# Reshaping a nanobody against an AraC-type domain

The target is an AraC-type arabinose-binding/dimerisation domain-containing protein from Mycobacteriales: MEGRERDLDSNLVALPPDGGIGMHTGPDLDVLVHVLSGSGQLSTEEGIINLHPGALLWLPRRSRRQFTAGPEGLQYLTVHQRRQALALEPAVPQGS

The starting binder is a 118-residue nanobody: EVQLVESGGGLVQPGGSLRLSCTASGMIFSNSSRGWYRQAPGNQRELAATIFHDGTINYADSVKGRFTISRDKNTVYLQMNSLKPEDTAVYYCHLLEISSGEEVDQYWGQGTQVTVSS

Structure prediction before any mutation:
């Protein structure tokens, strides 16, 4: 018998034409974004990124972001680590 | 679970006015946007107006100057003035909410018919 815990969570987001998500702070987890269809813009602390199918982007934990869909809408996949109860690896040292 | 209840649609003559209302039950407004979309027969659903959490508003070009979106707590309104036959459509209330895990929850009303005809 084989038990496997899921390490990743994913979400499919479909924004309607010209829709959007207002500027917000992301989770305390890094988020991978993969654009499936449509067009739009991603506004980040470092600038604006145009979104097209096939785009693959990394959003650092707790970074601010805003999504705006283009005239055909925007469909994208998000993937991030599933948060699990206290199974963290120790010793990720914080250097300078 | 969020439930959206729309009202205010109907039949009106060209040049007339209607006010749509959409009340959300159980909603939490931390990172949400509210909006109105419309769909005429044979067309895709299109934006009419959106109001974001920070108060920023976006109107479709076709309704600018004639429609006004506003909100009061859990209710969003669309004041439609100077209505034209091309405004005839089913109007859908839209709520978009983002959770702590970057999950996006979206809710749509069942739609209210607006008919502009003489």
């Amino acid at each position: 018998m084989e038990g496997r815990e899921r390490d990743l969570d994913s979400n499919l987001v479909a924004l309607p034409p010209d829709g959007g998500i207002g500027m917000h702070t992301g989770p305390d987890l890094d988020v991978l974004v993969h654009v499936l269809s449509g067009s739009g813009q991603l506004s980040t602390e470092e600038g604006i990124i145009n979104l097209h199918p096939g785009a693959l982007l990394w959003l650092p934990r707790r970074s601010r972001r805003q999504f705006t869909a283009g005239p055909e809408g925007l469909q994208y996949l998000t993937v991030h680590q599933r948060r699990q109860a206290l199974a963290l690896e120790p010793a990720v040292p914080q250097g300078s | 679970e969020v439930q959206l209840v729309e009202s205010g649609g109907g039949l009106v003559q060209p040049g007339g006015s209607l006010r749509l209302s959409c009340t959300a039950s159980g909603m939490i407004f931390s990172n949400s946007s509210r909006g109105w979309y419309r769909q005429a027969p044979g067309n895709q659903r299109e934006l009419a107006a959106t109001i974001f959490h920070d108060g920023t508003i976006n109107y479709a070009d076709s309704v600018k100057g004639r429609f006004t979106i506003s909100r009061d707590k859990n209710t969003v309104y669309l004041q439609m003035n100077s209505l034209k036959p091309e405004d005839t459509a089913v109007y859908y209330c839209h709520l978009l909410e983002i959770s702590s895990g970057e999950e996006v929850d979206q809710y749509w009303g069942q739609g209210t018919q607006v008919t502009v005809s003489s």

The site combines a target loop running from Pro16 to Leu29 with strand residues including Asn11, Val13, Ala14 and His80. The binder's framework and CDR2 meet the early part of that loop, while CDR3 reaches across both loop and strands.

Every structure here, and every gain, loss or tie, is a computational estimate rather than a measurement. Each step modifies the incumbent, the best design so far. Numbering is sequential along each chain, with no antibody scheme applied.

## 1. N58S, G101R and E103G

The binder's Asn58, in CDR2, grazes target Asp18. In CDR3, Gly101 makes a backbone hydrogen bond to target His80, and Glu103 rests on target Asn11.

These changes sharply decrease predicted affinity. The variant has no reliable placement, so its contacts cannot tell us why.

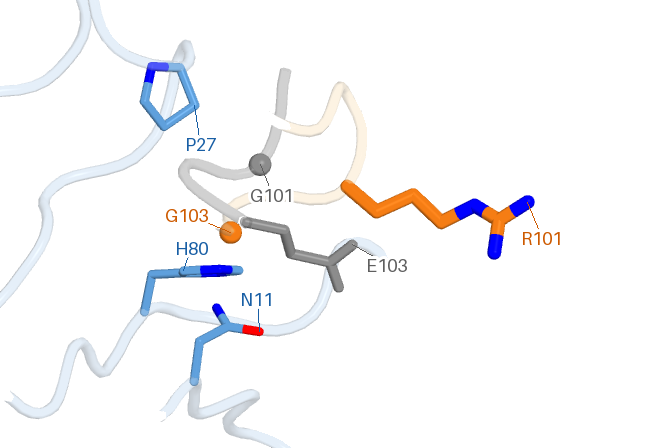
G101R and E103G overlaid on the earlier pose near target Asn11, Pro27 and His80, with old side chains gray, new ones orange and target residues blue. Each close-up shows one of several predicted models, with close polar atoms joined by dashes; the text follows the consensus of the predictions, so the two can differ.

## 2. N31R, F52E and I98Y

In CDR1, Asn31 brushes target His24. Phe52 in CDR2 covers target Gly20, Ile21 and Gly22, while Ile98 in CDR3 leans on target Ile21 and His24.

The computed verdict is strongly unfavorable, and no dependable pose emerges. Glycines leave backbone exposed for a flat ring to lie against, so trading phenylalanine for a carboxylate may be part of the cost.

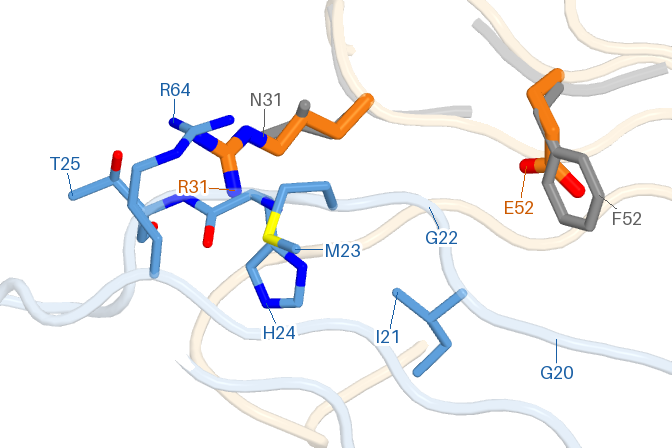
F52E and N31R overlaid on the earlier pose beside target Gly20 through Thr25.

## 3. S100E, G101L and Q106N

All three sit in CDR3. Ser100 skims target Pro27, Gly101 bonds to target His80, and Gln106 hydrogen-bonds to the backbone of target Ala14.

Should the binder carry this set, its affinity is predicted to rise, making it the new incumbent. The contacts at these positions persist, with Asn106's shorter amide still reaching Ala14. Framework Tyr37 gains a hydrogen bond to the backbone of target Pro17. A subtle reseating may explain the gain, but no single substitution can claim it.

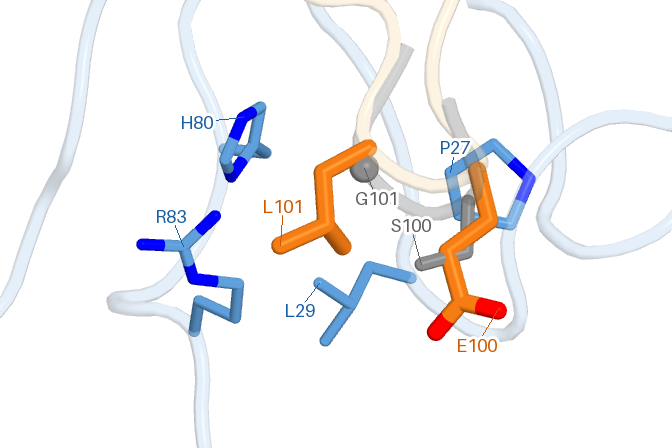
G101L and S100E near target Pro27, Leu29, His80 and Arg83.

## 4. N31D, L96F and E102R

In the incumbent, Asn31 hydrogen-bonds to target His24. CDR3's Leu96 lightly touches target Leu15, Pro16, Gly20 and Ile21. Glu102 hydrogen-bonds to His24, rests on Pro27 and forms a salt bridge with Arg65, all on the target.

This variant is expected to bind far less avidly than the incumbent. It adopts a different pose, where Asp31 pairs with target Arg83, Phe96 has no lasting contact and Arg102 only grazes target Val13. Putting a positive charge opposite Arg65 plausibly helps dislodge it.

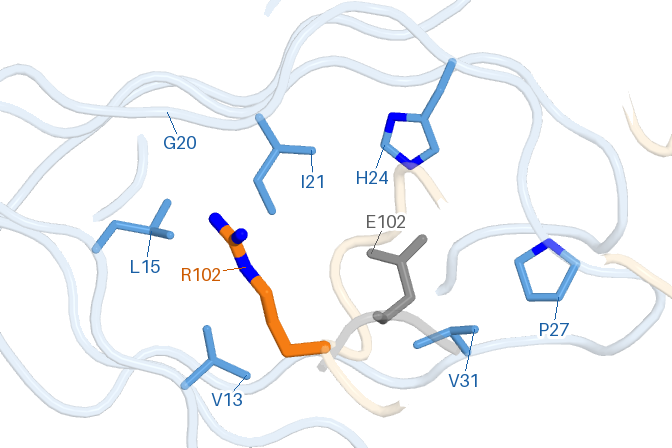
E102R with target residues including Val13, His24, Pro27 and Val31.

## 5. F52T and E102D

Both substitutions shrink a side chain: Phe52 over the target's Gly20 to Gly22, and Glu102 among its His24, Pro27 and Arg65.

The pair decreases modelled affinity. Thr52 keeps only Gly22, while Asp102 retains the hydrogen bond and salt bridge but loses Pro27. With the polar links intact, reduced packing is the likely cost.

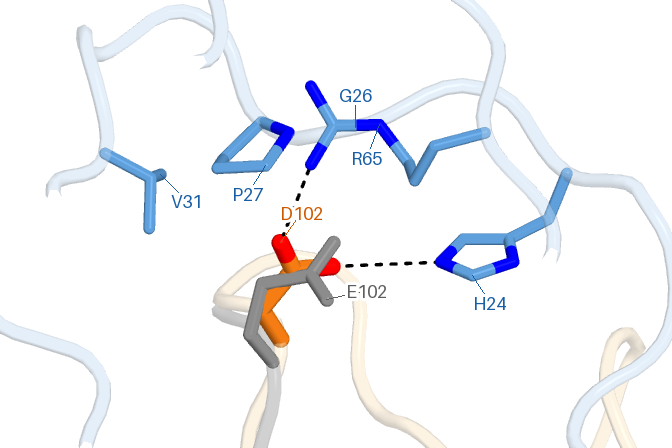
E102D beside target His24, Pro27, Val31 and Arg65.

## 6. N31A, L96F and I98V

Asn31 bonds to target His24, Leu96 sits loosely by target Leu15 and Pro16, and Ile98 contacts target Ile21 and His24.

Here the predicted verdict is heavily unfavorable, with no trustworthy pose. Alanine cannot make Asn31's side-chain bond and valine offers less surface, so weaker support around His24 may contribute, as may the ring at 96.

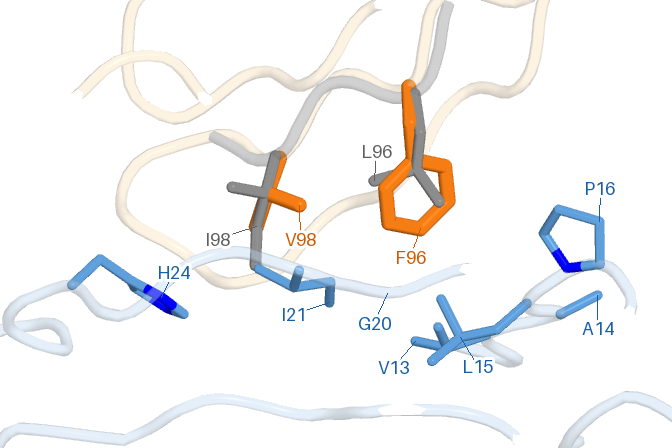
L96F and I98V near target Leu15, Pro16, Ile21 and His24.

## 7. L96H and V104L

Leu96 lies near target Leu15 and Ile21, and CDR3's Val104 sits against target Val13.

With these substitutions, affinity is expected to fall steeply. The binder finds no convincing position. Histidine brings polarity to a greasy patch and leucine lacks valine's compact, strand-friendly shape, but either explanation is conjecture.

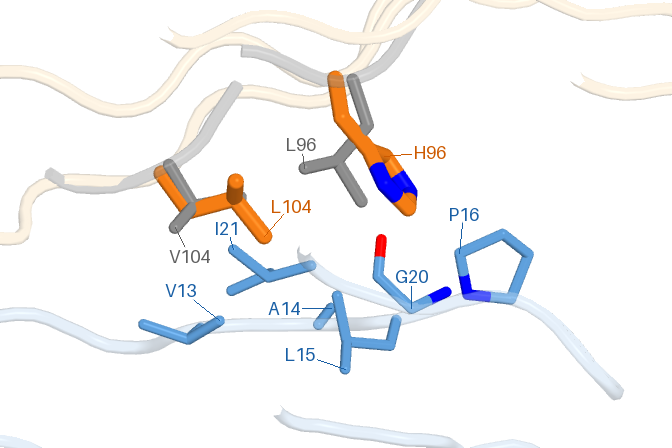
V104L and L96H beside target Val13 through Pro16 and Ile21.

## 8. E100I, E103Y and N106V

Glu100 and Glu103 make glancing contact with target Pro27 and Asn11, respectively. Asn106 bonds to the target's Ala14 backbone.

The resulting binder should, by prediction, hold on much less avidly. Tyr103 settles against Asn11 and Ile100 still only skims Pro27. Val106, which has no polar side-chain atoms, loses the Ala14 bond, the most visible candidate for the drop.

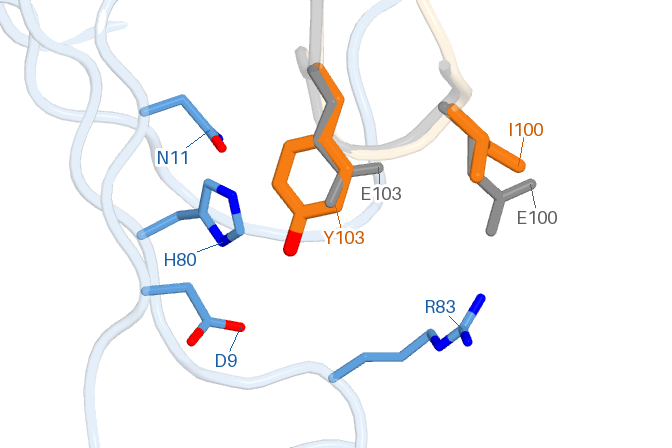
E103Y and E100I with target Asp9, Asn11, His80 and Arg83.

## 9. H94N, V104T and N106S

His94, at the base of CDR3, rests on target Pro16. Val104 meets target Val13, and Asn106 bonds to target Ala14.

These changes greatly reduce computed affinity. Thr104 touches Val13 and target Ile21, and Leu96 closes in on target Leu15 and Pro16. However, Asn94 nearly loses Pro16, and Ser106 appears too short to bond to Ala14. The extra packing seemingly cannot replace the ring and the amide.

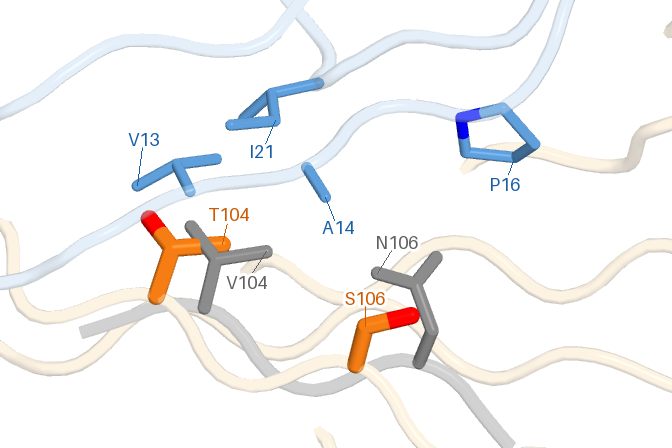
V104T and N106S near target Val13, Ala14, Pro16 and Ile21.

## 10. D54E and E102R

Asp54 in CDR2 has no stable target contact, whereas Glu102 engages target His24, Pro27 and Arg65.

The modelled verdict on this pair is decidedly unfavorable. Glu54 brushes target Gly22 and Met23. Arg102 lies against Pro27 and target His80 but forfeits the hydrogen bond and salt bridge. As in step 4, charge reversal is the natural suspect.

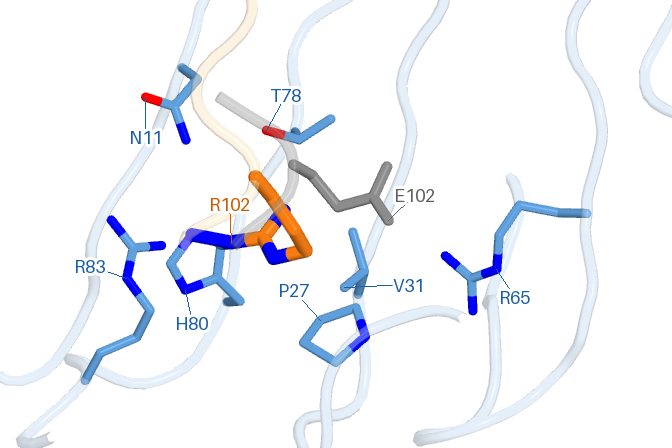
E102R among target Pro27, Val31, Arg65 and His80.

## 11. L96Y, E100Y and V104Y

Tyrosines replace Leu96 near target Leu15, Glu100 at the edge of target Pro27, and Val104 on target Val13.

If the binder carries all three, predicted affinity plunges. No credible pose remains to inspect, though the rings at 96 and 104 might crowd the surface that CDR3 lies along.

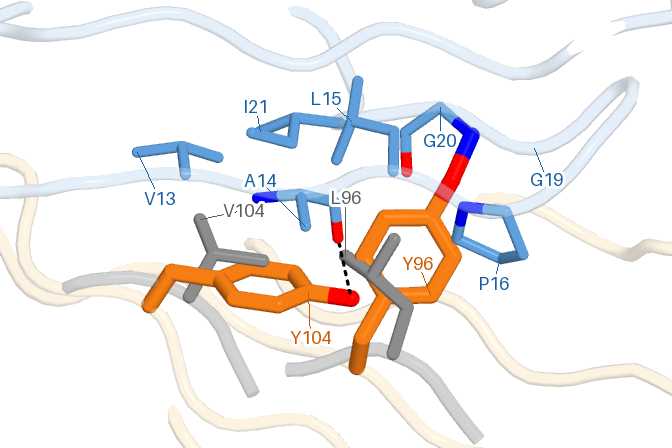
L96Y and V104Y beside target Val13 through Pro16 and Gly19 through Ile21.

## 12. L96G and L101A

Leu96 loosely contacts target Leu15, Pro16, Gly20 and Ile21, while Leu101 bonds through its backbone to target His80.

This design is predicted to bind far less avidly. Gly96 loses steady contact, Ala101's backbone bonds to target Asn11 instead, and Val104 picks up target Ile21. Since larger and smaller replacements at 96 both appear in losing variants, leucine may provide a fit that its light contacts understate.

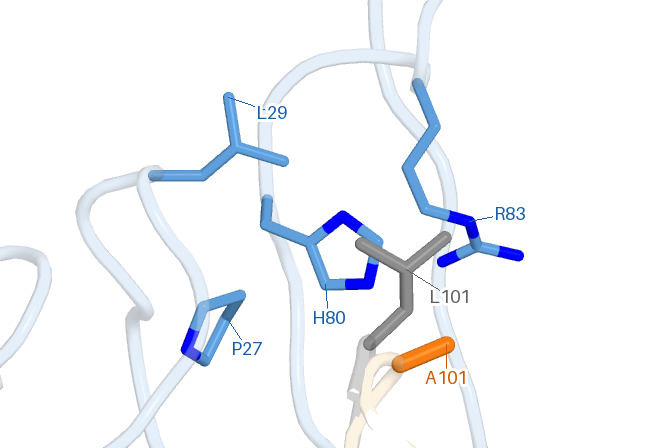
L101A near target Pro27, Leu29, His80 and Arg83.

## 13. I98L and E103R

Ile98 leans on target Ile21 and His24, and Glu103 only skirts target Asn11.

The two changes increase predicted affinity, and both pass into the new incumbent. Leu98 keeps the same partners and Arg103 lies against Asn11. Leu101 exchanges its backbone bond for packing on target Pro27 and His80, and Glu102 adds target Val31. CDR3 seems to nestle more closely, although the two contributions cannot be separated.

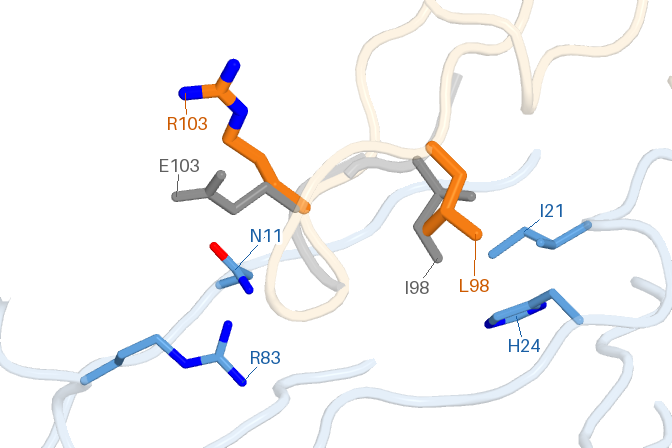
I98L and E103R with target Asn11, Ile21, His24 and Arg83.

## 14. H53N, N58K and E97D

Neither His53 in CDR2 nor Glu97 in CDR3 touches the target consistently. Asn58 grazes target Asp18.

The computed verdict is favorable, and this becomes the incumbent. Lys58 forms a salt bridge with Asp18 and bonds to its backbone, while Asn53 bonds to the backbone of target Gly22. Asp54 now reaches Gly22 and the target's Met23 backbone, and Phe52 gains target Gly19. Asp97 stays out of contact, and Leu98 and Val104 let go of target Ile21. CDR2's new polar grip probably outweighs that loss.

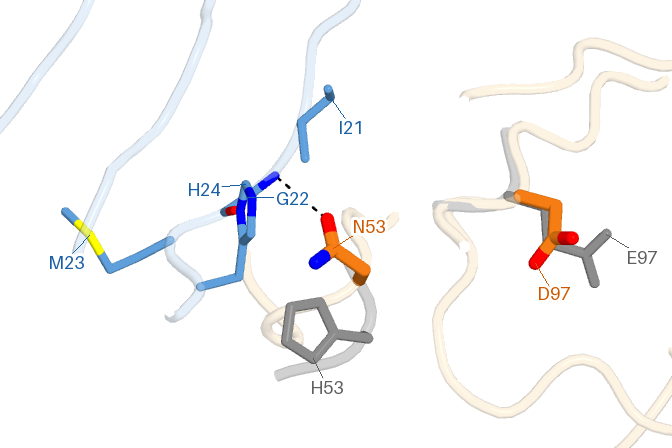
H53N and E97D near target Ile21 through His24.

## 15. K58R, L98Y and V104D

Lys58 pairs with target Asp18, Leu98 rests on target His24, and Val104 covers target Val13.

Given these substitutions, affinity is expected to drop substantially. The pose shifts, though Arg58 keeps the salt bridge and adds a bond to the target's Ala69 backbone. Tyr98 leaves His24 for target Val13, Ile21 and Tyr76. Asp104 bonds to the target's Ala14 backbone but sets a charge against Val13, which may be costly despite the new hydrogen bonds.

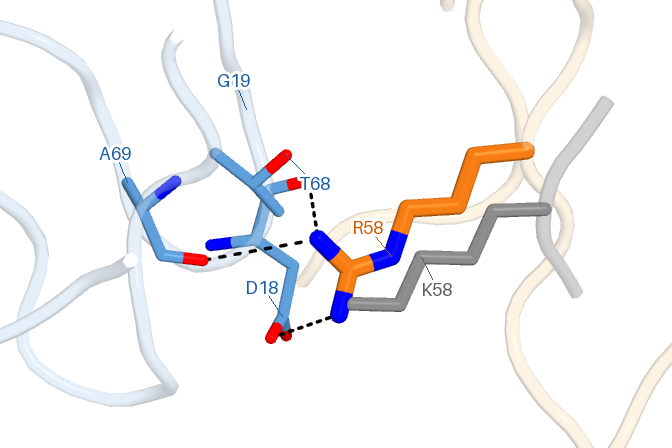
K58R beside target Asp18, Gly19, Thr68 and Ala69.

## 16. L98S, E102H and V104M

Leu98 and Glu102 share target His24, with Glu102 also reaching target Pro27, Val31 and Arg65. Val104 contacts target Val13.

This binder should attach much less avidly, according to the prediction. His102 makes no stable contact, Ser98 moves to target Ile21, and Met104 spans Val13 and Ile21. Phe52 slides from target Gly19 toward Gly22, and binder Ser33 bonds to the target's Gly20 backbone. Those adjustments apparently cannot offset the lost links to His24 and Arg65.

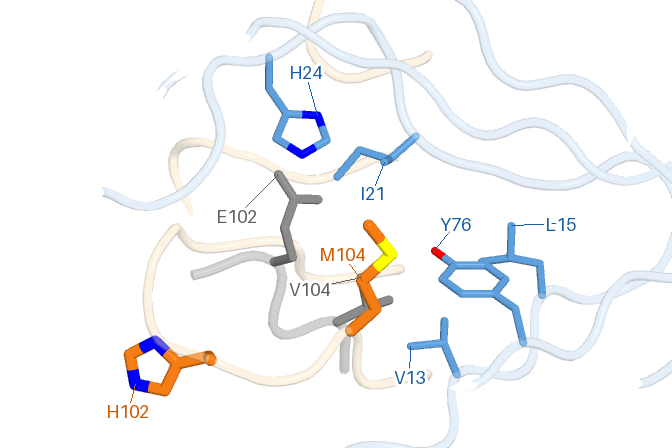
E102H and V104M near target Val13, Ile21 and His24, with the old binder overlaid on the new pose.

## 17. F52Q, L98S and E102F

Phe52 lies over target Gly19 and Gly20, Leu98 meets target His24, and Glu102 links to His24 and target Arg65.

The combination markedly decreases modelled affinity. Gln52 bonds to the target's Gly22 backbone, but Asn53 stops packing there, and Ser98 only grazes target Ile21. Phe102 nestles among target Pro27, Leu29, Val31 and His80, yet makes neither of glutamate's polar links. Hydrophobic contact at 102 seems insufficient to cover these losses.

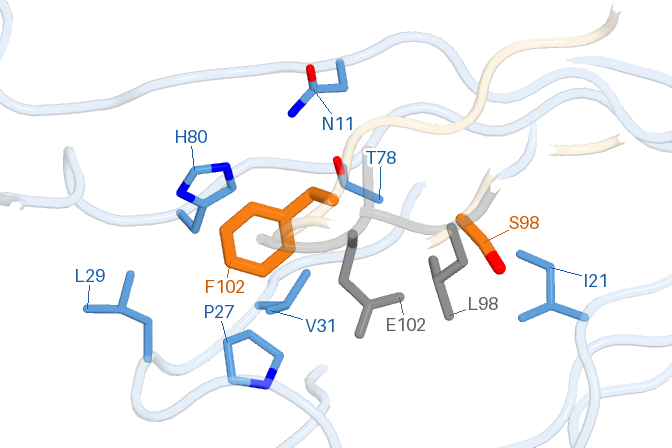
E102F and L98S with target Ile21, Pro27, Leu29, Val31 and His80.

## What this target wants

The best design is the one from step 14: EVQLVESGGGLVQPGGSLRLSCTASGMIFSNSSRGWYRQAPGNQRELAATIFNDGTIKYADSVKGRFTISRDKNTVYLQMNSLKPEDTAVYYCHLLDLSELERVDNYWGQGTQVTVSS

It carries H53N, N58K, E97D, I98L, S100E, G101L, E103R and Q106N. Its interface is modelled confidently, and its predicted binding is far better than the starting nanobody's.

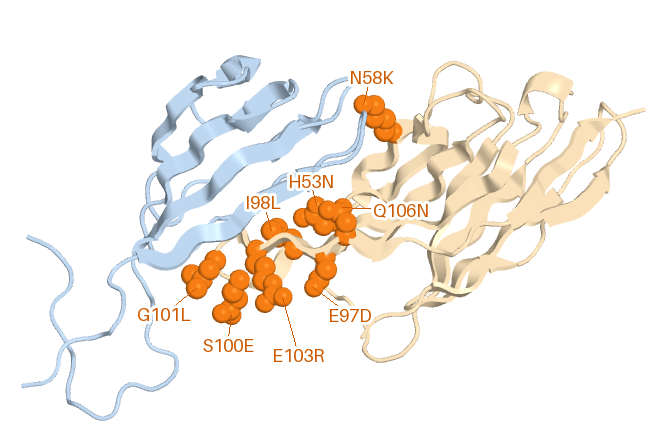
The final complex, with the target pale blue, the binder pale orange and side chains that differ from the start as orange spheres.

Because substitutions always came in groups, the preferences at individual positions are inferences. Along the target's Pro16 to Met23 stretch, the predictions favor rings and well-placed polar groups. Binder Tyr37, His94 and Trp108 gather around Pro16, and Phe52 covers the glycines. Asn53 and Asp54 bond to exposed backbone, while Leu47 and a positive Lys58 meet Asp18.

In CDR3, they favor glutamate at 102, with the charge for target Arg65 and the reach for His24 and Pro27. Position 106 suits an amide that can bond to the target's Ala14 backbone. Modest aliphatic side chains do the rest: leucine at 96, leucine at 98 against target His24, leucine at 101 against target Pro27, His80 and Arg83, and valine at 104 against target Val13.

The predictions disfavor reversing or removing the charge at 102, giving up the ring at 52 or the amide at 106, and putting aromatic bulk at 96, 98 or 104. New contacts seem to help most when they leave these existing interactions in place.